# Shaping a minibinder against a KTSC domain

The surface this binder covers is largely nonpolar. It runs from the target's β-strands, across a loop bearing prolines and a tryptophan, to a helix that presents a phenylalanine. The target is a KTSC domain-containing protein from an unclassified Caudoviricetes virus, and the binder is a 90-residue minibinder that lays its second helix along this surface.

Target sequence: MALPGEMLKVTFPAKIYIASTMYEFSVELDYTFWEDGSYTTFQVRMLVPGWPESVFPLQFKESLLKDQNFKSQMTKHIQKVRHYELNGG

Starting binder: MSRIQRLIAEYEEAKRNIAAGNFHYAGKPEPTETEKQNALYILGLKIYERAHEILADLRADGDGDADDIVLAEQLKQQIRQEIQQLEQQQ

Predicted starting complex, target first:
Amino acid sequence: MALPGEMLKVTFPAKIYIASTMYEFSVELDYTFWEDGSYTTFQVRMLVPGWPESVFPLQFKESLLKDQNFKSQMTKHIQKVRHYELNGG
Amino acid sequence: MSRIQRLIAEYEEAKRNIAAGNFHYAGKPEPTETEKQNALYILGLKIYERAHEILADLRADGDGDADDIVLAEQLKQQIRQEIQQLEQQQ
Repeated sequence: MALPGEMLKVTFPAKIYIASTMYEFSVELDYTFWEDGSYTTFQVRMLVPGWPESVFPLQFKESLLKDQNFKSQMTKHIQKVRHYELNGG
Repeated sequence: MSRIQRLIAEYEEAKRNIAAGNFHYAGKPEPTETEKQNALYILGLKIYERAHEILADLRADGDGDADDIVLAEQLKQQIRQEIQQLEQQQ
């Protein structure tokens, strides 16, 4: 079945707490945006200068994508990019 | 202390805090081993990024301290090995 939306990417500063410290780091998200306004995510990567392109370990990626705080950040940045593209830019 | 010496100290302290379960606010349950491993993974990549930046600065400066260059290289290699071990546990 052909996907109705394009395979898209977004990069955003993500905030995650580690050992009581908030770390901001760049995350790249692969997703498809559907005509009904929903989206589906396929991949999340941490972008680390000097390190080969990395993907979170599978178990961490699964827990991150289910985390409501991280989901809120994903939704915010996806909607911002889609709003920009739909309004010419 | 130099920038890289401070970063090494920060990394080792953060690892101790993770091992002790001290990365949640008070009243939270003890973190699982998986949560500790995920925290170590994210910490390692962040410290690697900072070590990479310090090393680049030292190499660009013609007067960069040779001992600090070695420390930055060693820290990057240490983290690469530690992350590889974490990935093998997944």

All structures and binding effects described here are computed, not measured in a laboratory. Each mutant is made from, and compared with, the best design so far, called the parent. Edits always refer to binder residues.

## Around the target's W51

If we introduce Y48W in helix 2, predicted binding holds steady. The tyrosine rests against the target's G50 and W51 and hydrogen-bonds to the G50 backbone. Tryptophan keeps both neighbors and bonds to the backbone of target P49 instead, apparently an even trade. The parent is unchanged.

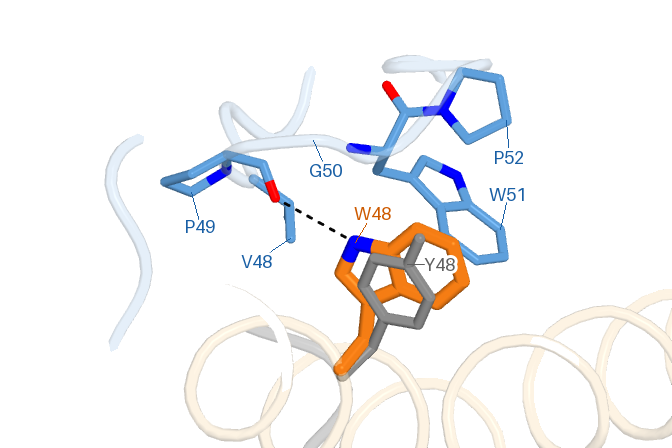
Y48W beside target P49, G50 and W51, with the old side chain in gray, the new one in orange and target residues in blue. Throughout, dashed lines are the polar contacts of just the one model drawn; the text counts only contacts that most of the models share.

The I83Y variant is predicted to bind no differently from the parent. Either side chain at this helix 3 position leans on the target's W51. Elsewhere, binder Y25 meets target S20 and binder R80 forms a salt bridge with target E53, but these additions bring no net benefit, and I83 stays.

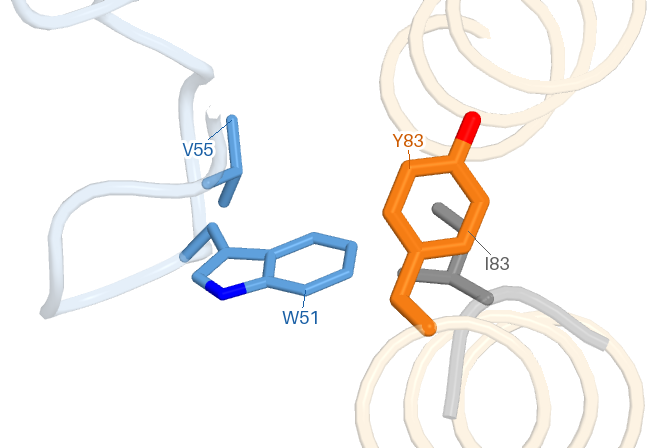
I83Y with target W51 and V55.

With R80F in place, also in helix 3, modelled binding is about the same as the parent's. Arginine lies against the target's W51, while phenylalanine reaches P52 and V55 as well. Binder I42 meanwhile loses touch with target M46, which may offset the wider nonpolar contact. R80 is retained.

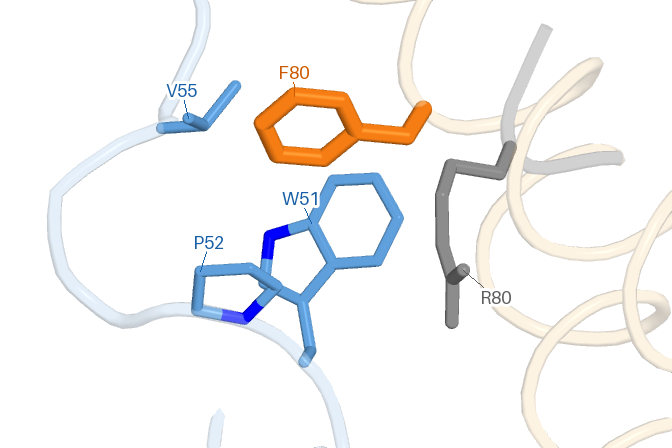
R80F with target W51, P52 and V55.

## Helices 1 and 2 and the target's Y23

If we introduce L43F in helix 2, we again see steady binding in the prediction. Leucine only grazes the target's Y23, whereas phenylalanine settles against it. Closer contact with this ring is apparently not enough to matter, and the edit is set aside.

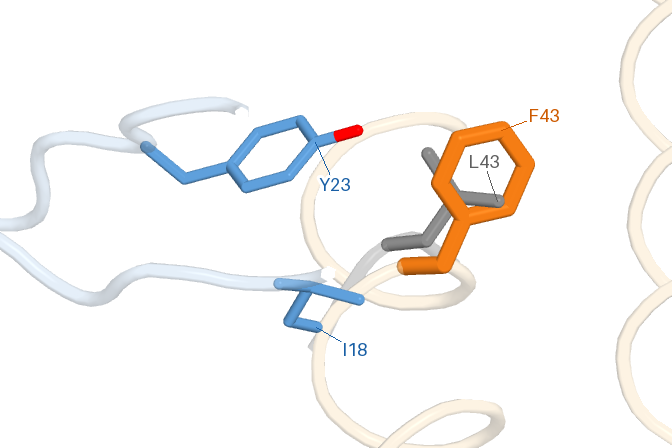
L43F with target I18 and Y23.

The E35S variant is a stronger predicted binder than the parent. Neither side chain at this helix 2 position makes lasting contact with the target, but the whole binder shifts. Binder E10 gains a hydrogen bond to target Y23, binder I18 meets target I18, and binder N22 pairs backbone to backbone with target A19. Binder F23 leaves target A19, and binder H52 leaves target P49.

Removing a negative charge near the target's D67 may permit the new pose, although the contacts do not establish this. E35S is carried forward.

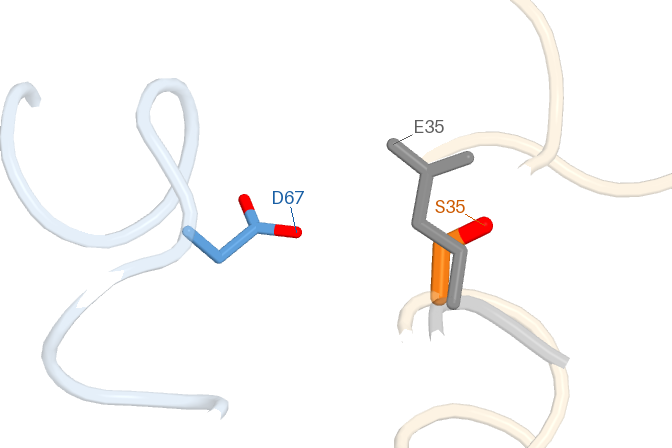
E35S near target D67, with the old binder laid onto the new pose.

With E10Q in place in helix 1, computed binding is weaker than the parent's. Glutamate hydrogen-bonds to the target's Y23, but glutamine finds no stable partner, and binder R50 also loses contact with that tyrosine. The two side chains are similar in length, so the likely difference is that a charged carboxylate accepts a hydrogen bond more strongly than a neutral amide.

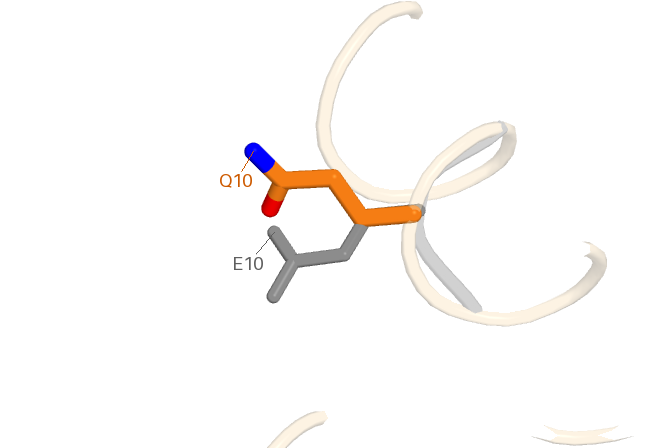
E10Q, with the old binder laid onto the new pose and no target residue close enough to draw.

If we introduce E10N instead, predicted binding is far looser. The bond to target Y23 disappears again, and the pose shifts. Binder I18 and F23 leave target I18, and binder N22 loses its backbone bond to target A19. New contacts, including a hydrogen bond from binder Y41 to the backbone of target V55, do not compensate. Asparagine lacks both charge and reach, which may explain the greater cost. E10 stays.

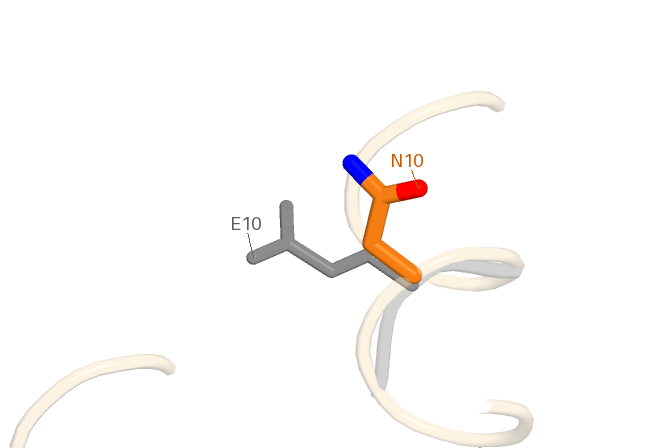
E10N, with the old binder laid onto the new pose and no target residue near enough to show.

## The binder's loop and the target's strands

The F23Y variant is expected to bind more weakly than the parent. Phenylalanine, in the loop after helix 1, rests on the target's I18. Tyrosine sits against target A19 instead, and neighboring binder H24 loses its side-on contact with target Y17. The added hydroxyl may suit this nonpolar spot poorly and so disturb the loop. The edit is dropped.

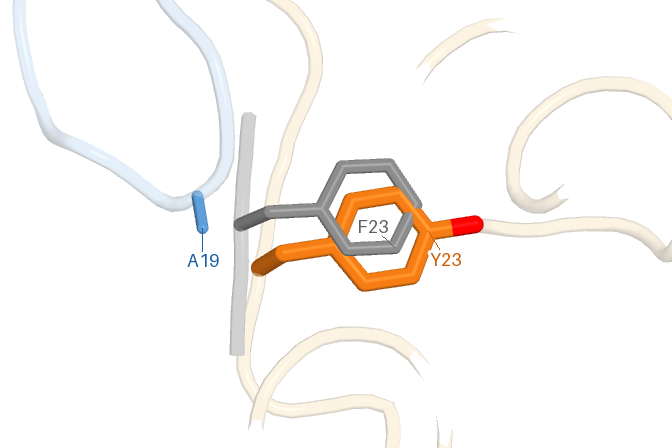
F23Y near target A19, with the old binder laid onto the new pose.

With F23L+Y48I in place, predicted binding is weaker than the parent's. Leucine preserves the loop's contact with target I18. Isoleucine at binder position 48 still touches target W51 but gives up both the contact and the hydrogen bond with G50. Binder L45 also loses target V48, while binder Q90 gains target Q59. The larger visible change is at position 48, but the two edits cannot be separated, and neither is kept.

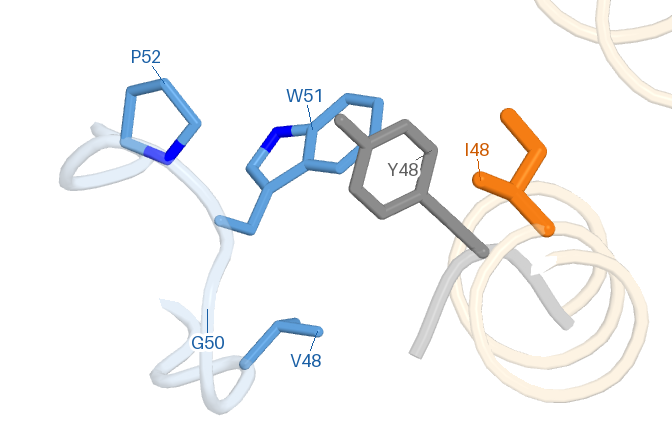
Y48I with target V48, G50, W51 and P52.

If we introduce I18L+I42V, the model gives looser binding. Leucine in helix 1 keeps the contact with target I18. In helix 2, valine touches target I18 and F60 in addition to F25, the isoleucine's partner. A longer list of neighbors need not mean a better fit: valine may fill the space less well, or leucine may have a less suitable shape. Both isoleucines stay.

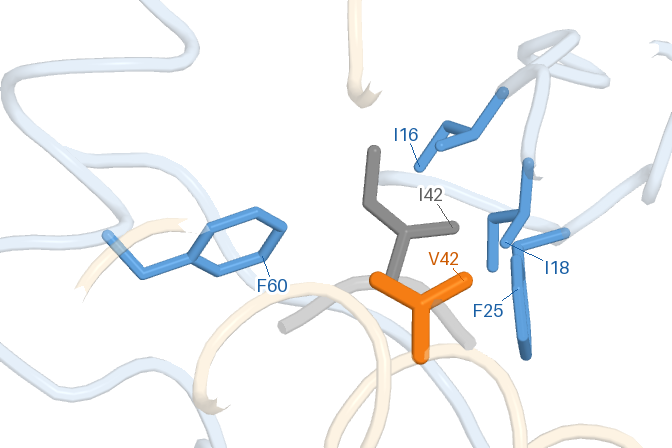
I42V with target I16, I18, F25 and F60.

The K46F variant is a weaker predicted binder than the parent. This helix 2 lysine runs along the target's Y23, E24, F25 and M46 and hydrogen-bonds to the E24 backbone. Phenylalanine retains only target Y23, which binder R50 no longer touches. Lysine offers a flexible hydrocarbon stem with a donor at its tip, a combination that a rigid ring seems unable to replace. K46 remains.

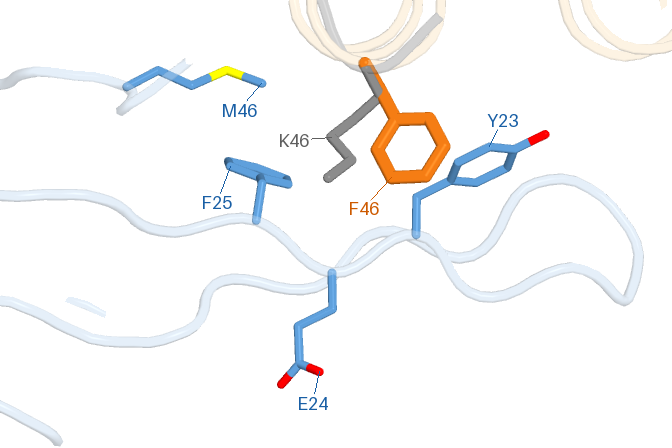
K46F with target Y23, E24, F25 and M46.

With Y25F+E87L in place, modelled binding is about the same as the parent's. The loop's aromatic ring rests on target I16 with or without its hydroxyl. In helix 3, glutamate only brushes target F56, whereas leucine contacts target P57. Binder Q37 also reaches target F60. The added contacts bring no net gain for the pair, which is not adopted.

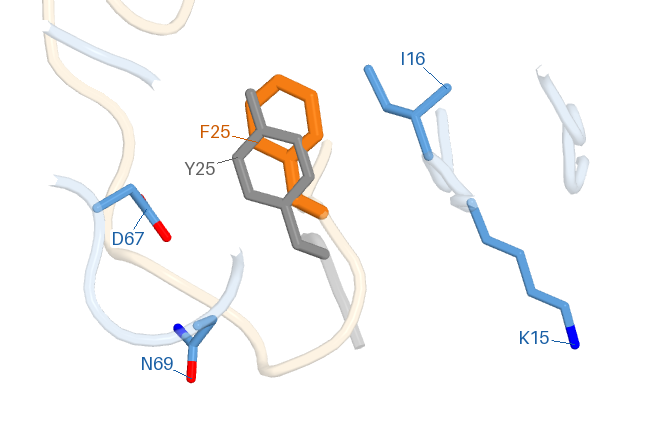
Y25F with target K15, I16, D67 and N69.

## The binder's helices across the target face

If we introduce N38V+E49Q, both in helix 2, we see tighter predicted binding. Asparagine hydrogen-bonds to the target's S63, while valine exchanges that bond for nonpolar contact with target F60 and L64. Position 49 stays against target P49 but loses its charge. Elsewhere, binder Y25 gains target D67, binder Q37 gains target F60, and binder I42 gains target F56.

Valine's fit to the greasy face of the target helix is a plausible cause, though neither edit is tested alone. Both enter the parent.

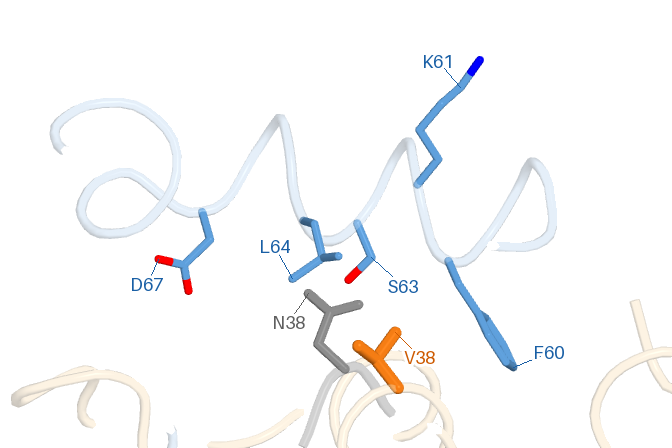
N38V with target F60, S63 and L64.

The A14R+L86I variant is predicted to be a far weaker binder than the parent. Alanine in helix 1 lies just within reach of target I18 and Y23, and arginine only skims target T21 and Y23. In helix 3, isoleucine loses the leucine's contact with target F60. The pose shifts, breaking the bond from binder E10 to target Y23 and separating binder N17 and I18 from target A19 and I18. Crowding at position 14, the lost F60 contact, or both could be responsible. The pair is discarded.

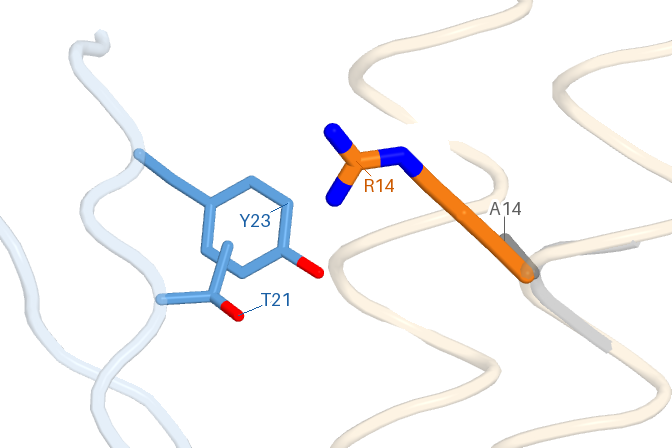
A14R near target T21 and Y23, with the old binder laid onto the new pose.

With A14I+E87L in place, computed binding is weaker than the parent's. Isoleucine makes fuller contact with target Y23 than alanine does, and position 87 touches target P57 either way. Binder Y25 trades its contact with target D67 for hydrogen bonds to target S63, and binder V38 loses target L64. E87L belonged to a neutral pair in an earlier parent, so bulk at position 14 is the likelier suspect, though unproven. Neither edit is kept.

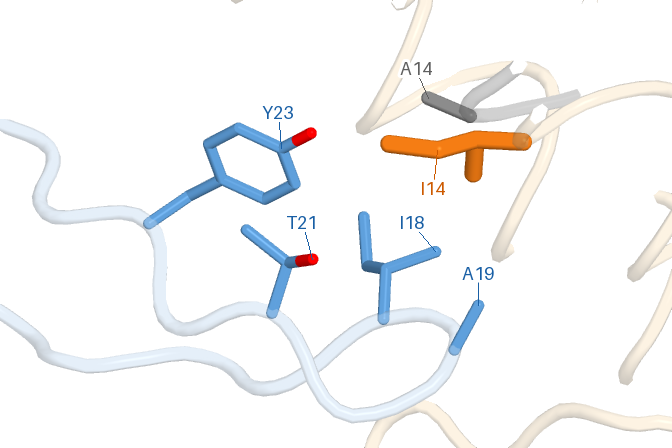
A14I with target I18, A19, T21 and Y23.

If we introduce Y48W into the present parent, predicted binding is tighter. Tryptophan gives up the tyrosine's hydrogen bond to the target G50 backbone but spreads over target V48, G50 and W51. Binder Q49 also gains target V48, while binder H52 loses target G50.

The same edit was neutral in the starting design. The intervening edits and shift in pose may have placed the larger ring where it covers more of the loop, so an edit's value can depend on its background. Y48W is carried forward.

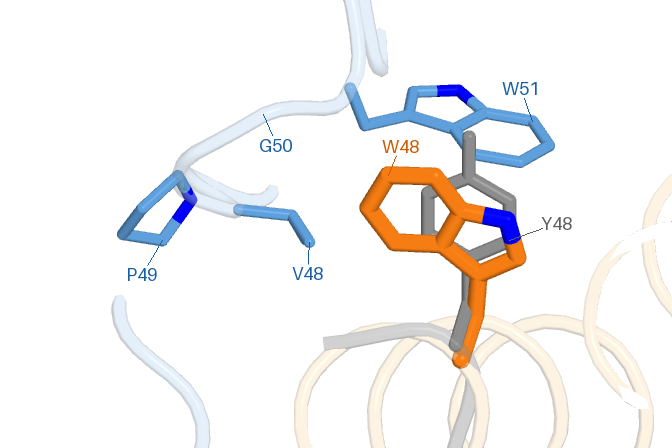
Y48W with target V48, P49, G50 and W51.

The I42A variant is a far weaker predicted binder than the parent. Isoleucine sits among the target's F25, M46 and F56, and alanine no longer reaches F56. Binder Y25 also loses target F25 and F70, along with its backbone hydrogen bond to target Q73. Minor rearrangements of binder A14 and Y41 do not make up for this. Shrinking position 42 probably leaves a cavity in the middle of the interface, a reading consistent with the earlier valine-containing mutant. I42 stays.

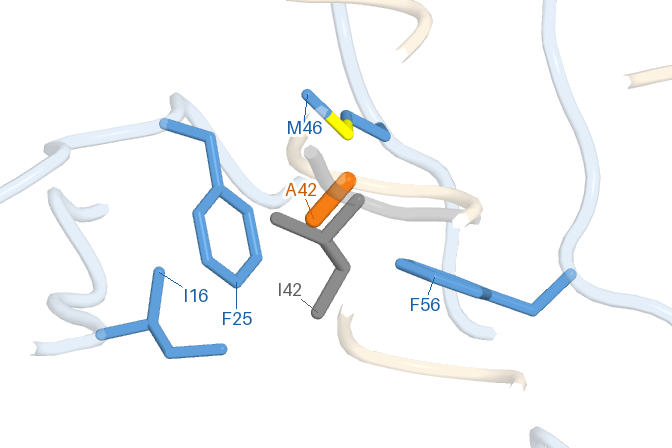
I42A with target I16, F25, M46 and F56.

## The margins of the interface

With M1L in place, expected binding is about the same as the parent's. Neither residue at the binder's N-terminus has a stable contact with the target, so little change is unsurprising. M1 is retained.

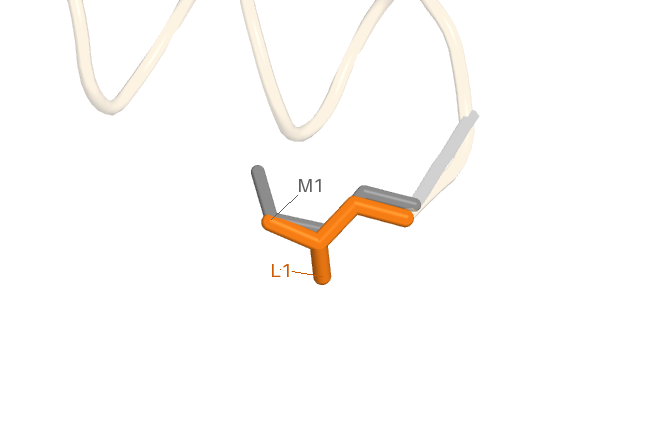
M1L, with no target residue close enough to draw.

If we introduce R50Y in helix 2, predicted binding holds steady. Arginine only glances off the target's Y23, whereas tyrosine lies against it. As with L43F, adding an aromatic neighbor for this ring brings no clear gain, and the edit is not taken up.

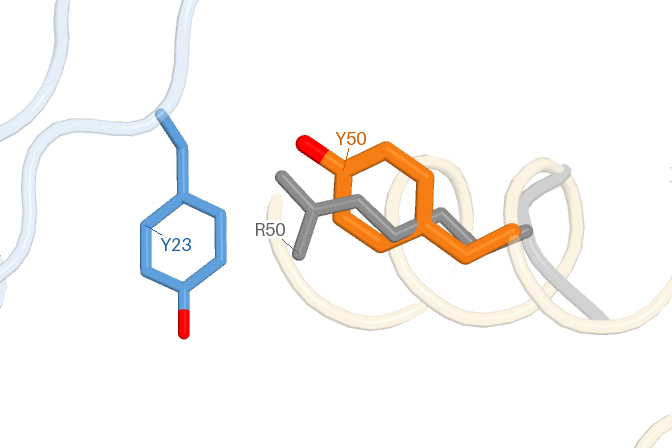
R50Y with target Y23.

## What this target wants from a binder

The best design overall is E35S+N38V+Y48W+E49Q. It is predicted to bind far better than the starting design, and its interface is modelled with confidence.

Final binder: MSRIQRLIAEYEEAKRNIAAGNFHYAGKPEPTETSKQVALYILGLKIWQRAHEILADLRADGDGDADDIVLAEQLKQQIRQEIQQLEQQQ

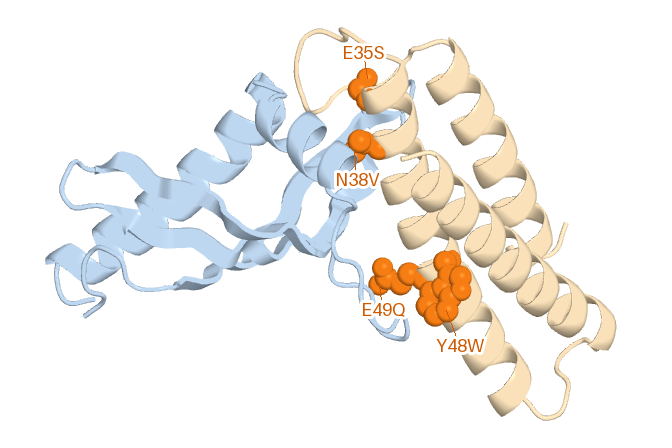
The final complex, with the target in pale blue, the binder in pale orange and side chains that differ from the start as orange spheres.

The predictions favor a nonpolar face on helix 2. Binder position 42 needs the bulk of isoleucine against target F25, M46 and F56, flanked by binder Y41 and L45. Valine at 38, against target F60 and L64, is favored together with glutamine at 49. Tryptophan at 48 suits the target's V48, G50 and W51 in the final pose. Serine is preferred to glutamate at 35, despite making no steady contact.

Along the target's strands, the predictions favor specific polar partners: glutamate at binder position 10 for target Y23, and lysine at 46 for the target E24 backbone. The binder's loop pairs its backbone with target Y17 and A19, sets its F23 on target I18, and places its Y25 between the target's strands and helix.

The changes to avoid are amides at binder position 10, tyrosine at 23, alanine at 42 and phenylalanine at 46. Bulky residues at 14 and the loss of L86 are also suspect, though tested only in pairs. New aromatic rings at 43, 50, 80 or 83 bring no predicted benefit, so added contact alone is a poor guide to improving this interface.